Designing a minibinder against sirohydrochlorin cobaltochelatase

The target is sirohydrochlorin cobaltochelatase from Sulfolobales, possibly one domain of it.

Target sequence: MLGVLLVLHGSKIPEWKDVGIKYAEYLSKYFSLVEFGFLEFNKPTLSEALSNLLAKGADKIVVVPLLFATGTHFRRDIPRLLGIDNDEKKIRYMGREIEITIADPLGFDEKIGEVLVKRVNETYNKNY

Starting binder: GIEDELFKIFSGSNPTTAEKIVKALVELLKDHFDEPFVEFIAERLLSFLKKGNYKNASTFLSSQFEDEGIDEAEKEKIVRKLAKVKEENQ

All structures and outcomes here are computed, not measured, and real binding may differ.

The first design is F60Q+E68P. Predicted effect on affinity: detrimental. Neither it nor the starting binder docks convincingly, so contacts cannot explain the difference, though proline may disturb helix 4. The starting binder remains the template, the best design so far, on which each new one is built.

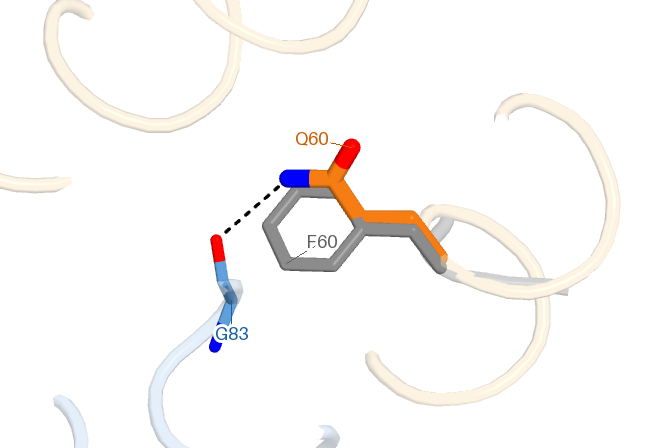
F60Q near target Gly83, with the old binder laid onto the new pose; old side chains are gray, new ones orange and target residues blue. Here and below, any dashes link polar atoms that lie close in one sampled model; a bond that most other predictions lack is treated as absent in the text.

In the presence of R44I+Q64K, modelled binding appears diminished. A positive charge leaves helix 3 and another appears on helix 4, but there is still no reliable pose to interpret. Both mutations are dropped.

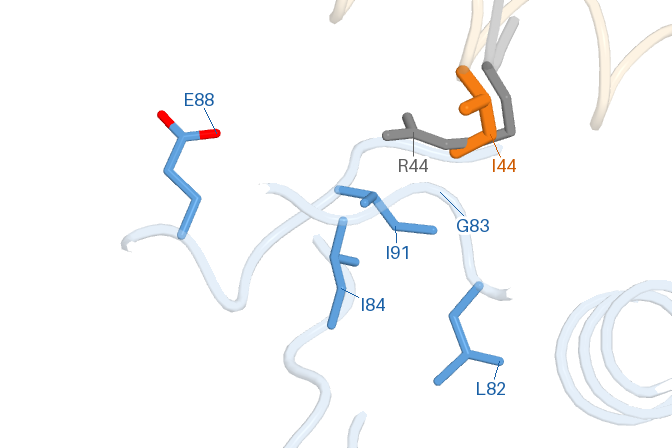
R44I with target Leu82, Gly83, Ile84, Glu88 and Ile91.

In silico, E39Q+K50E+N53K should raise affinity. A defined pose emerges: binder Gln39 rests against target Met94, and Lys53, in a binder loop, forms a salt bridge with target Asp85. Binder Glu50 finds no consistent partner. The new charge pair plausibly helps, but the mutations share the credit, and all three enter the template.

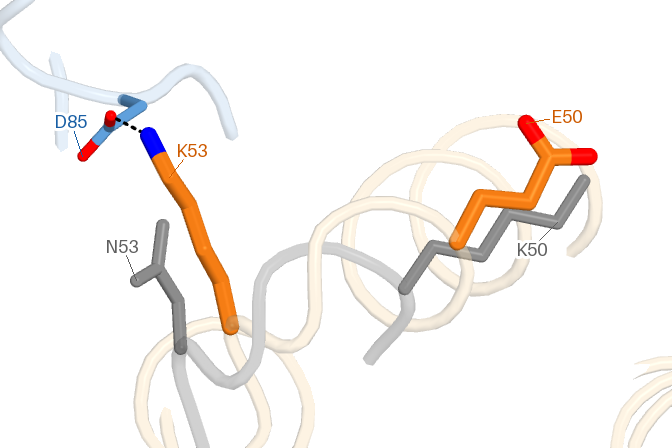
N53K and K50E with target Asp85.

Predicted binding, given F37Y+E43N, drops. In the template, binder Phe37 lies against target Ser47, Glu48 and Ser51, while binder Glu43 touches target Tyr93 and hydrogen-bonds to the Met94 backbone. With an added hydroxyl at one site and a shorter, neutral side chain at the other, the pose becomes uncertain. Neither is kept.

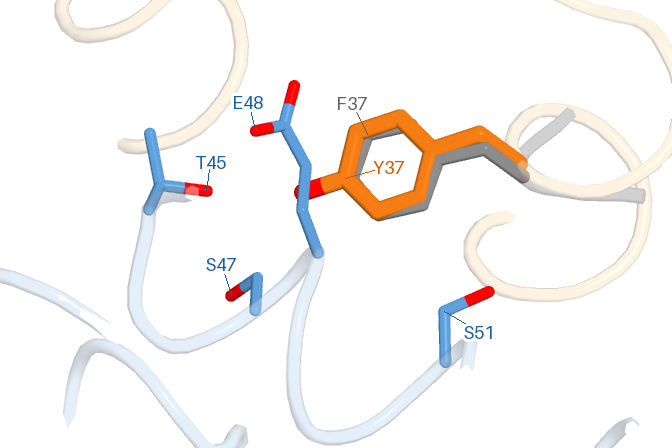
F37Y with target Thr45, Ser47, Glu48 and Ser51.

Introducing R44N+F60N+Q64N is predicted to decrease affinity sharply. The template's Arg44 bonds to the target's Gly83 backbone and pairs with Glu88, its Phe60 covers Gly83, and its Gln64 bonds to target Ser47. With three asparagines, no dependable pose remains. Lost reach or lost nonpolar surface could be responsible, and the template stands.

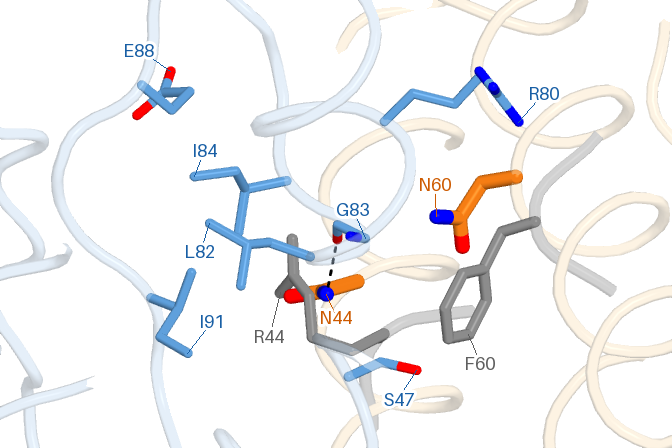
R44N and F60N with target residues including Ser47, Gly83, Glu88 and Ile91.

Next comes S47H+F48H. Expected effect on affinity: detrimental. Binder Ser47 only grazes target Glu88, but binder Phe48 sits against target Gly83 and Ile84. The variant has no clear placement, perhaps because histidine is too polar for the latter patch, and it is discarded.

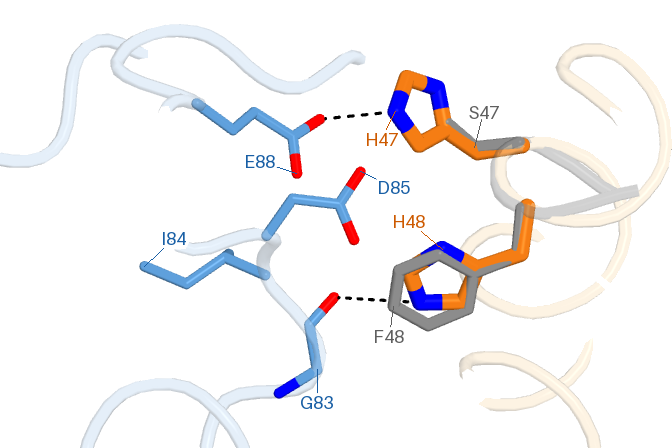
F48H and S47H with target Gly83, Ile84, Asp85 and Glu88.

With E43D+S47Y, modelled binding appears enhanced. Binder Asp43 keeps the bond to the target's Met94 backbone but gives up contact with Tyr93. Binder Tyr47 reaches much farther than serine, lying against target Glu88 and hydrogen-bonding to Asp85. Elsewhere, binder Pro36 and Gln39 gain contacts, while Lys51 loses its salt bridge to target Glu88. Tyrosine may fill a gap beside the acidic loop, and both mutations are carried forward.

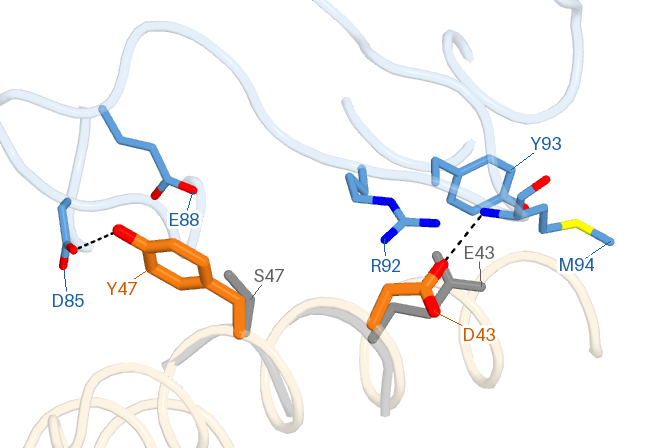
E43D and S47Y with target Asp85, Glu88, Arg92, Tyr93 and Met94.

In silico, Q39G+F48V+E68L should lower affinity greatly. Glycine removes the side chain lying on target Tyr93 and Met94, and valine shrinks one that brushes Gly83 and Asp85. Leucine cannot make binder Glu68's salt bridge with target Lys43, though it removes a like charge near target Glu48. The pose becomes unreliable, no single cause can be isolated, and the design is set aside.

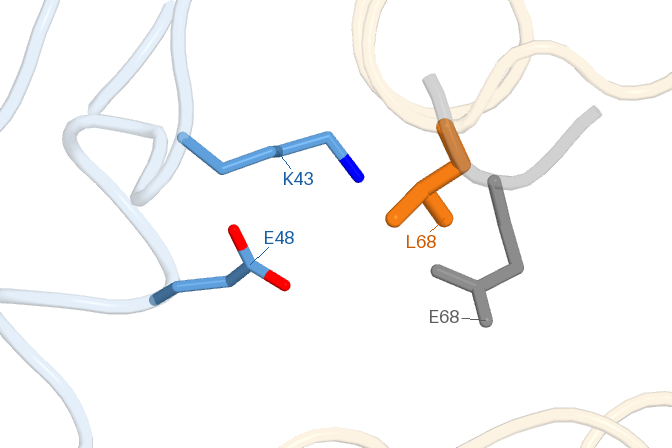
E68L with target Lys43 and Glu48.

Computed binding, given R44Q+D67K, rises markedly. Binder Gln44 forfeits arginine's salt bridge with target Glu88 but bonds to the backbone of Arg92 as well as Gly83. Where binder Asp67 merely touched target Thr45, Lys67 pairs with target Glu40, bonds to the Leu39 backbone and leans on Leu81. Better backbone pairing and better charge matching may both contribute. The pair joins the template.

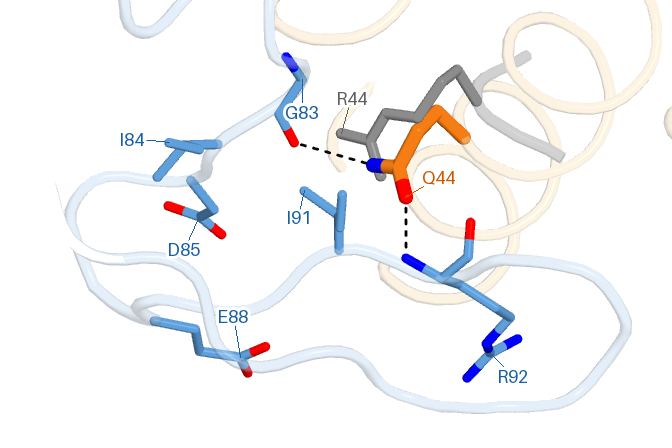
R44Q with target Gly83, Ile84, Asp85, Glu88, Ile91 and Arg92.

Introducing E5R is predicted to leave affinity essentially unchanged. Neither side chain at this helix 1 position holds a contact with the target, which probably explains why reversing the charge matters so little. The template keeps Glu5.

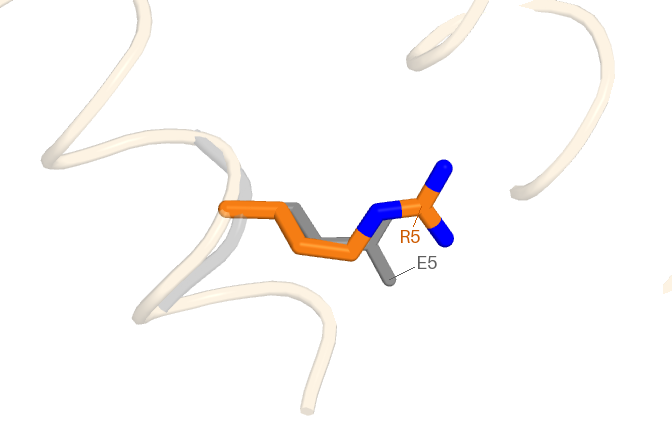
E5R, with no target residue close enough to be drawn.

The next design is F37I+F40K+F48Q. Predicted effect on affinity: strongly detrimental. Three aromatic rings leave helix 3, and the binder no longer settles in a definite pose. Binder Phe40 had nestled among target Leu50, Ser51, Leu54, Leu82 and Tyr93. A charged lysine in that largely nonpolar pocket is a likely culprit, though it is not tested alone. Nothing is retained.

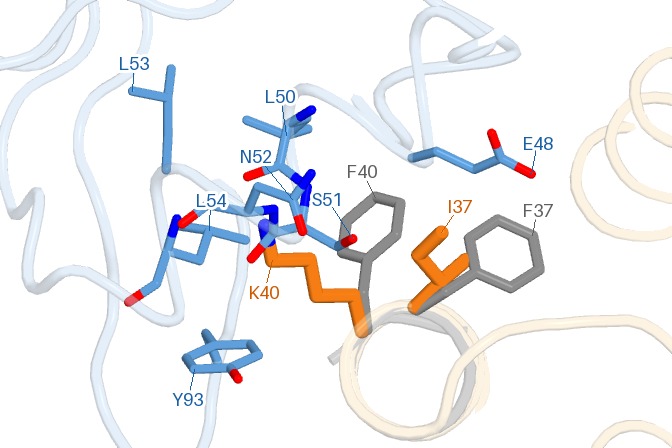
F40K and F37I, laid onto the earlier design's pose, with target residues including Leu50, Ser51, Leu54 and Tyr93.

In the presence of F60M, modelled binding appears greatly diminished. Methionine touches target Gly83 just as phenylalanine does. Elsewhere, binder Tyr47 loses a hydrogen bond to target Glu97, and binder Phe48 gains contact with Ile84. These small shifts hardly account for so large a loss. Phe60 stays.

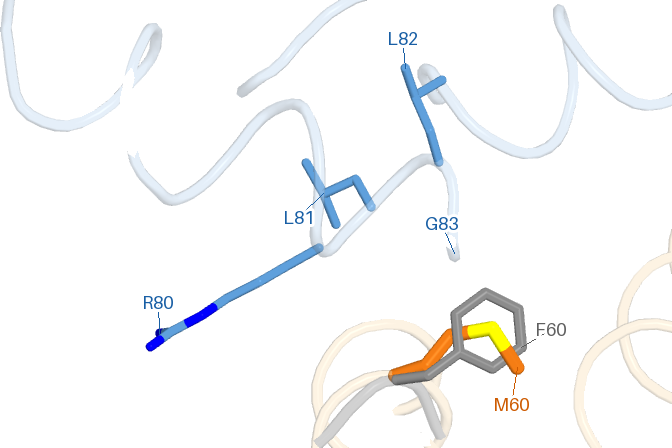
F60M with target Arg80, Leu81, Leu82 and Gly83.

In silico, F60L+S63V should lower affinity substantially. Binder Leu60 scarcely reaches target Gly83, although Val63 meets target Arg80 more firmly than serine did. Binder Pro36 also slips off target Ser51 and Ala55, and Gln39 off Tyr93. Despite some new contacts from Phe37 and Phe48, the binder may be seated less well, and both mutations are dropped.

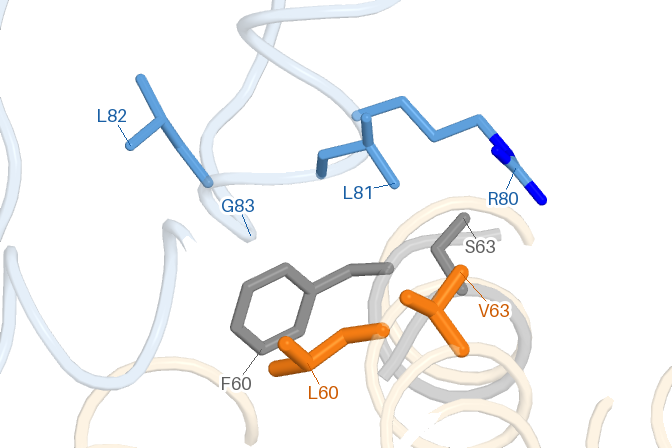
F60L and S63V with target Arg80, Leu81, Leu82 and Gly83.

Predicted binding, given Q64N, rises. Asparagine makes the same hydrogen bonds as glutamine, to target Ser47 and the Leu81 backbone. Nearby, binder Phe60 now meets target Leu81 and Leu82, and binder Phe40 meets Ser47, so the shorter amide may draw the surfaces closer. Asn64 enters the template. It also appeared in the unfavorable triple asparagine design, a reminder that a combination says little about each member.

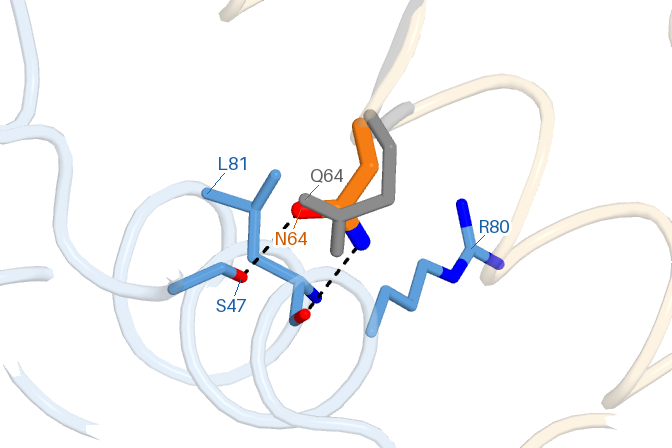
Q64N with target Ser47, Arg80 and Leu81.

Introducing F33H+F48L+F60M is expected to leave affinity about the same. Binder position 33 stays clear of the target, Leu48 keeps the contact with target Gly83, and Met60 holds Leu82 and Gly83 but loses Leu81. Other gains and losses are mixed. F60M was costly by itself earlier, so its effect seems to depend on context, perhaps on Asn64 or the accompanying mutations. The template is unchanged.

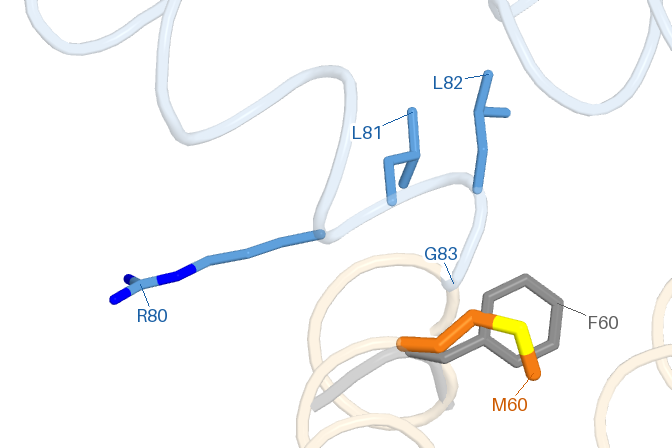
F60M with target Arg80, Leu81, Leu82 and Gly83.

Now consider Q39L. Computed effect on affinity: strongly detrimental. Binder Gln39 lies against target Tyr93 and Met94, whereas leucine hardly reaches either. Binder Asp43 also loses Tyr93, and Tyr47 its bond to target Glu97. Reach and shape seem to matter more here than hydrophobicity, and glutamine is retained.

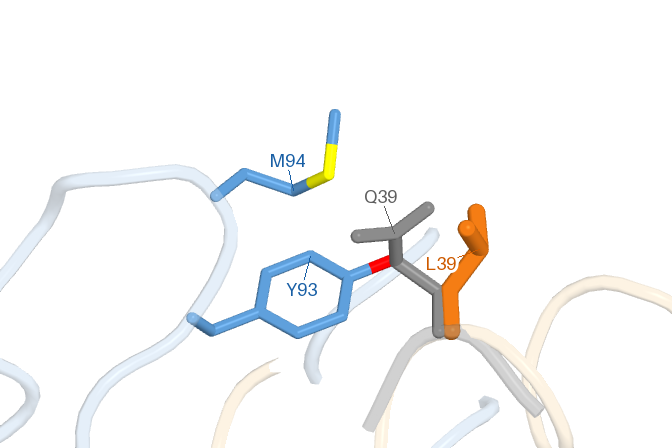
Q39L with target Tyr93 and Met94.

With K53R, modelled binding appears unaffected. Arginine preserves the salt bridge to target Asp85 and adds one to Glu88, but loses lysine's close packing on Asp85. Either positive side chain seems to suit this acidic loop, and the template keeps lysine.

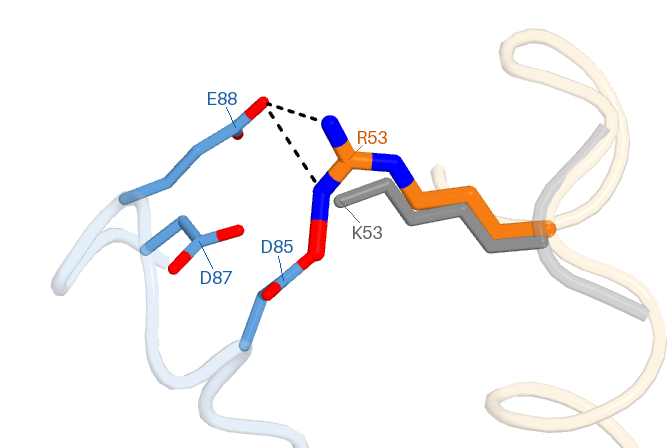
K53R with target Asp85, Asp87 and Glu88.

In silico, D34S+T59A+F60M should not appreciably alter affinity. Binder position 34 has no lasting target contact, Ala59 touches target Arg80 as threonine did, and Met60 retains only Gly83. A new salt bridge from binder Glu3 to target Arg80 may help offset the lost packing. These mutations are not adopted.

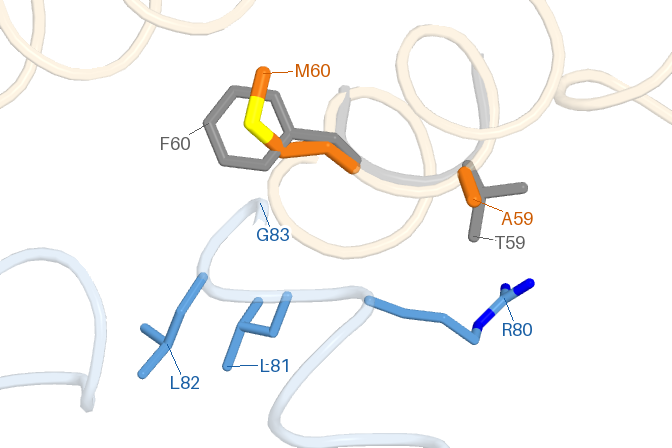
F60M and T59A with target Arg80, Leu81, Leu82 and Gly83.

The best design overall is the template that Q64N completed, carrying E39Q+E43D+R44Q+S47Y+K50E+N53K+Q64N+D67K. It has a well-defined modelled interface and is predicted to bind far better than the starting binder.

Final binder: GIEDELFKIFSGSNPTTAEKIVKALVELLKDHFDEPFVQFIADQLLYFLEKGKYKNASTFLSSNFEKEGIDEAEKEKIVRKLAKVKEENQ

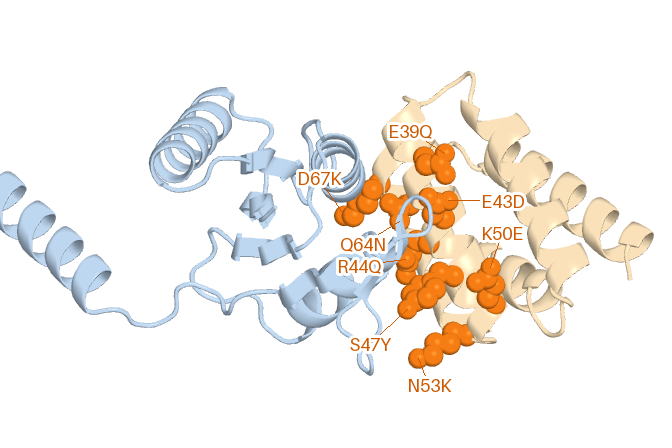
The final complex, with the target pale blue, the binder pale orange and side chains that differ from the start as orange spheres.

The predictions favor an interface carried by binder helices 3 and 4. On helix 3, Phe40 fills the nonpolar pocket formed by target Leu50, Leu54, Leu82 and Tyr93, with Pro36 and Phe37 against the adjoining target helix. Binder Gln39 supplies the reach to target Tyr93 and Met94, while Asp43 and Gln44 hydrogen-bond to the target backbone. Around target Gly83, the models favor bulky nonpolar side chains at binder positions 48 and 60, with phenylalanine the safest at 60. A short amide suits position 64.

Around this core, the predictions favor matched polar partners. Binder Tyr47 bonds to target Glu88 and Glu97, binder lysines 51, 53 and 67 pair with target Glu88, Asp85 and Glu40, and binder glutamates 50 and 68 pair with target Arg92 and Lys43. Many of these preferences rest on contacts or combined mutations, so they are tentative. The models argue against leucine at binder position 39, against replacing the interface phenylalanines with polar residues, and against assuming that one more salt bridge means tighter binding.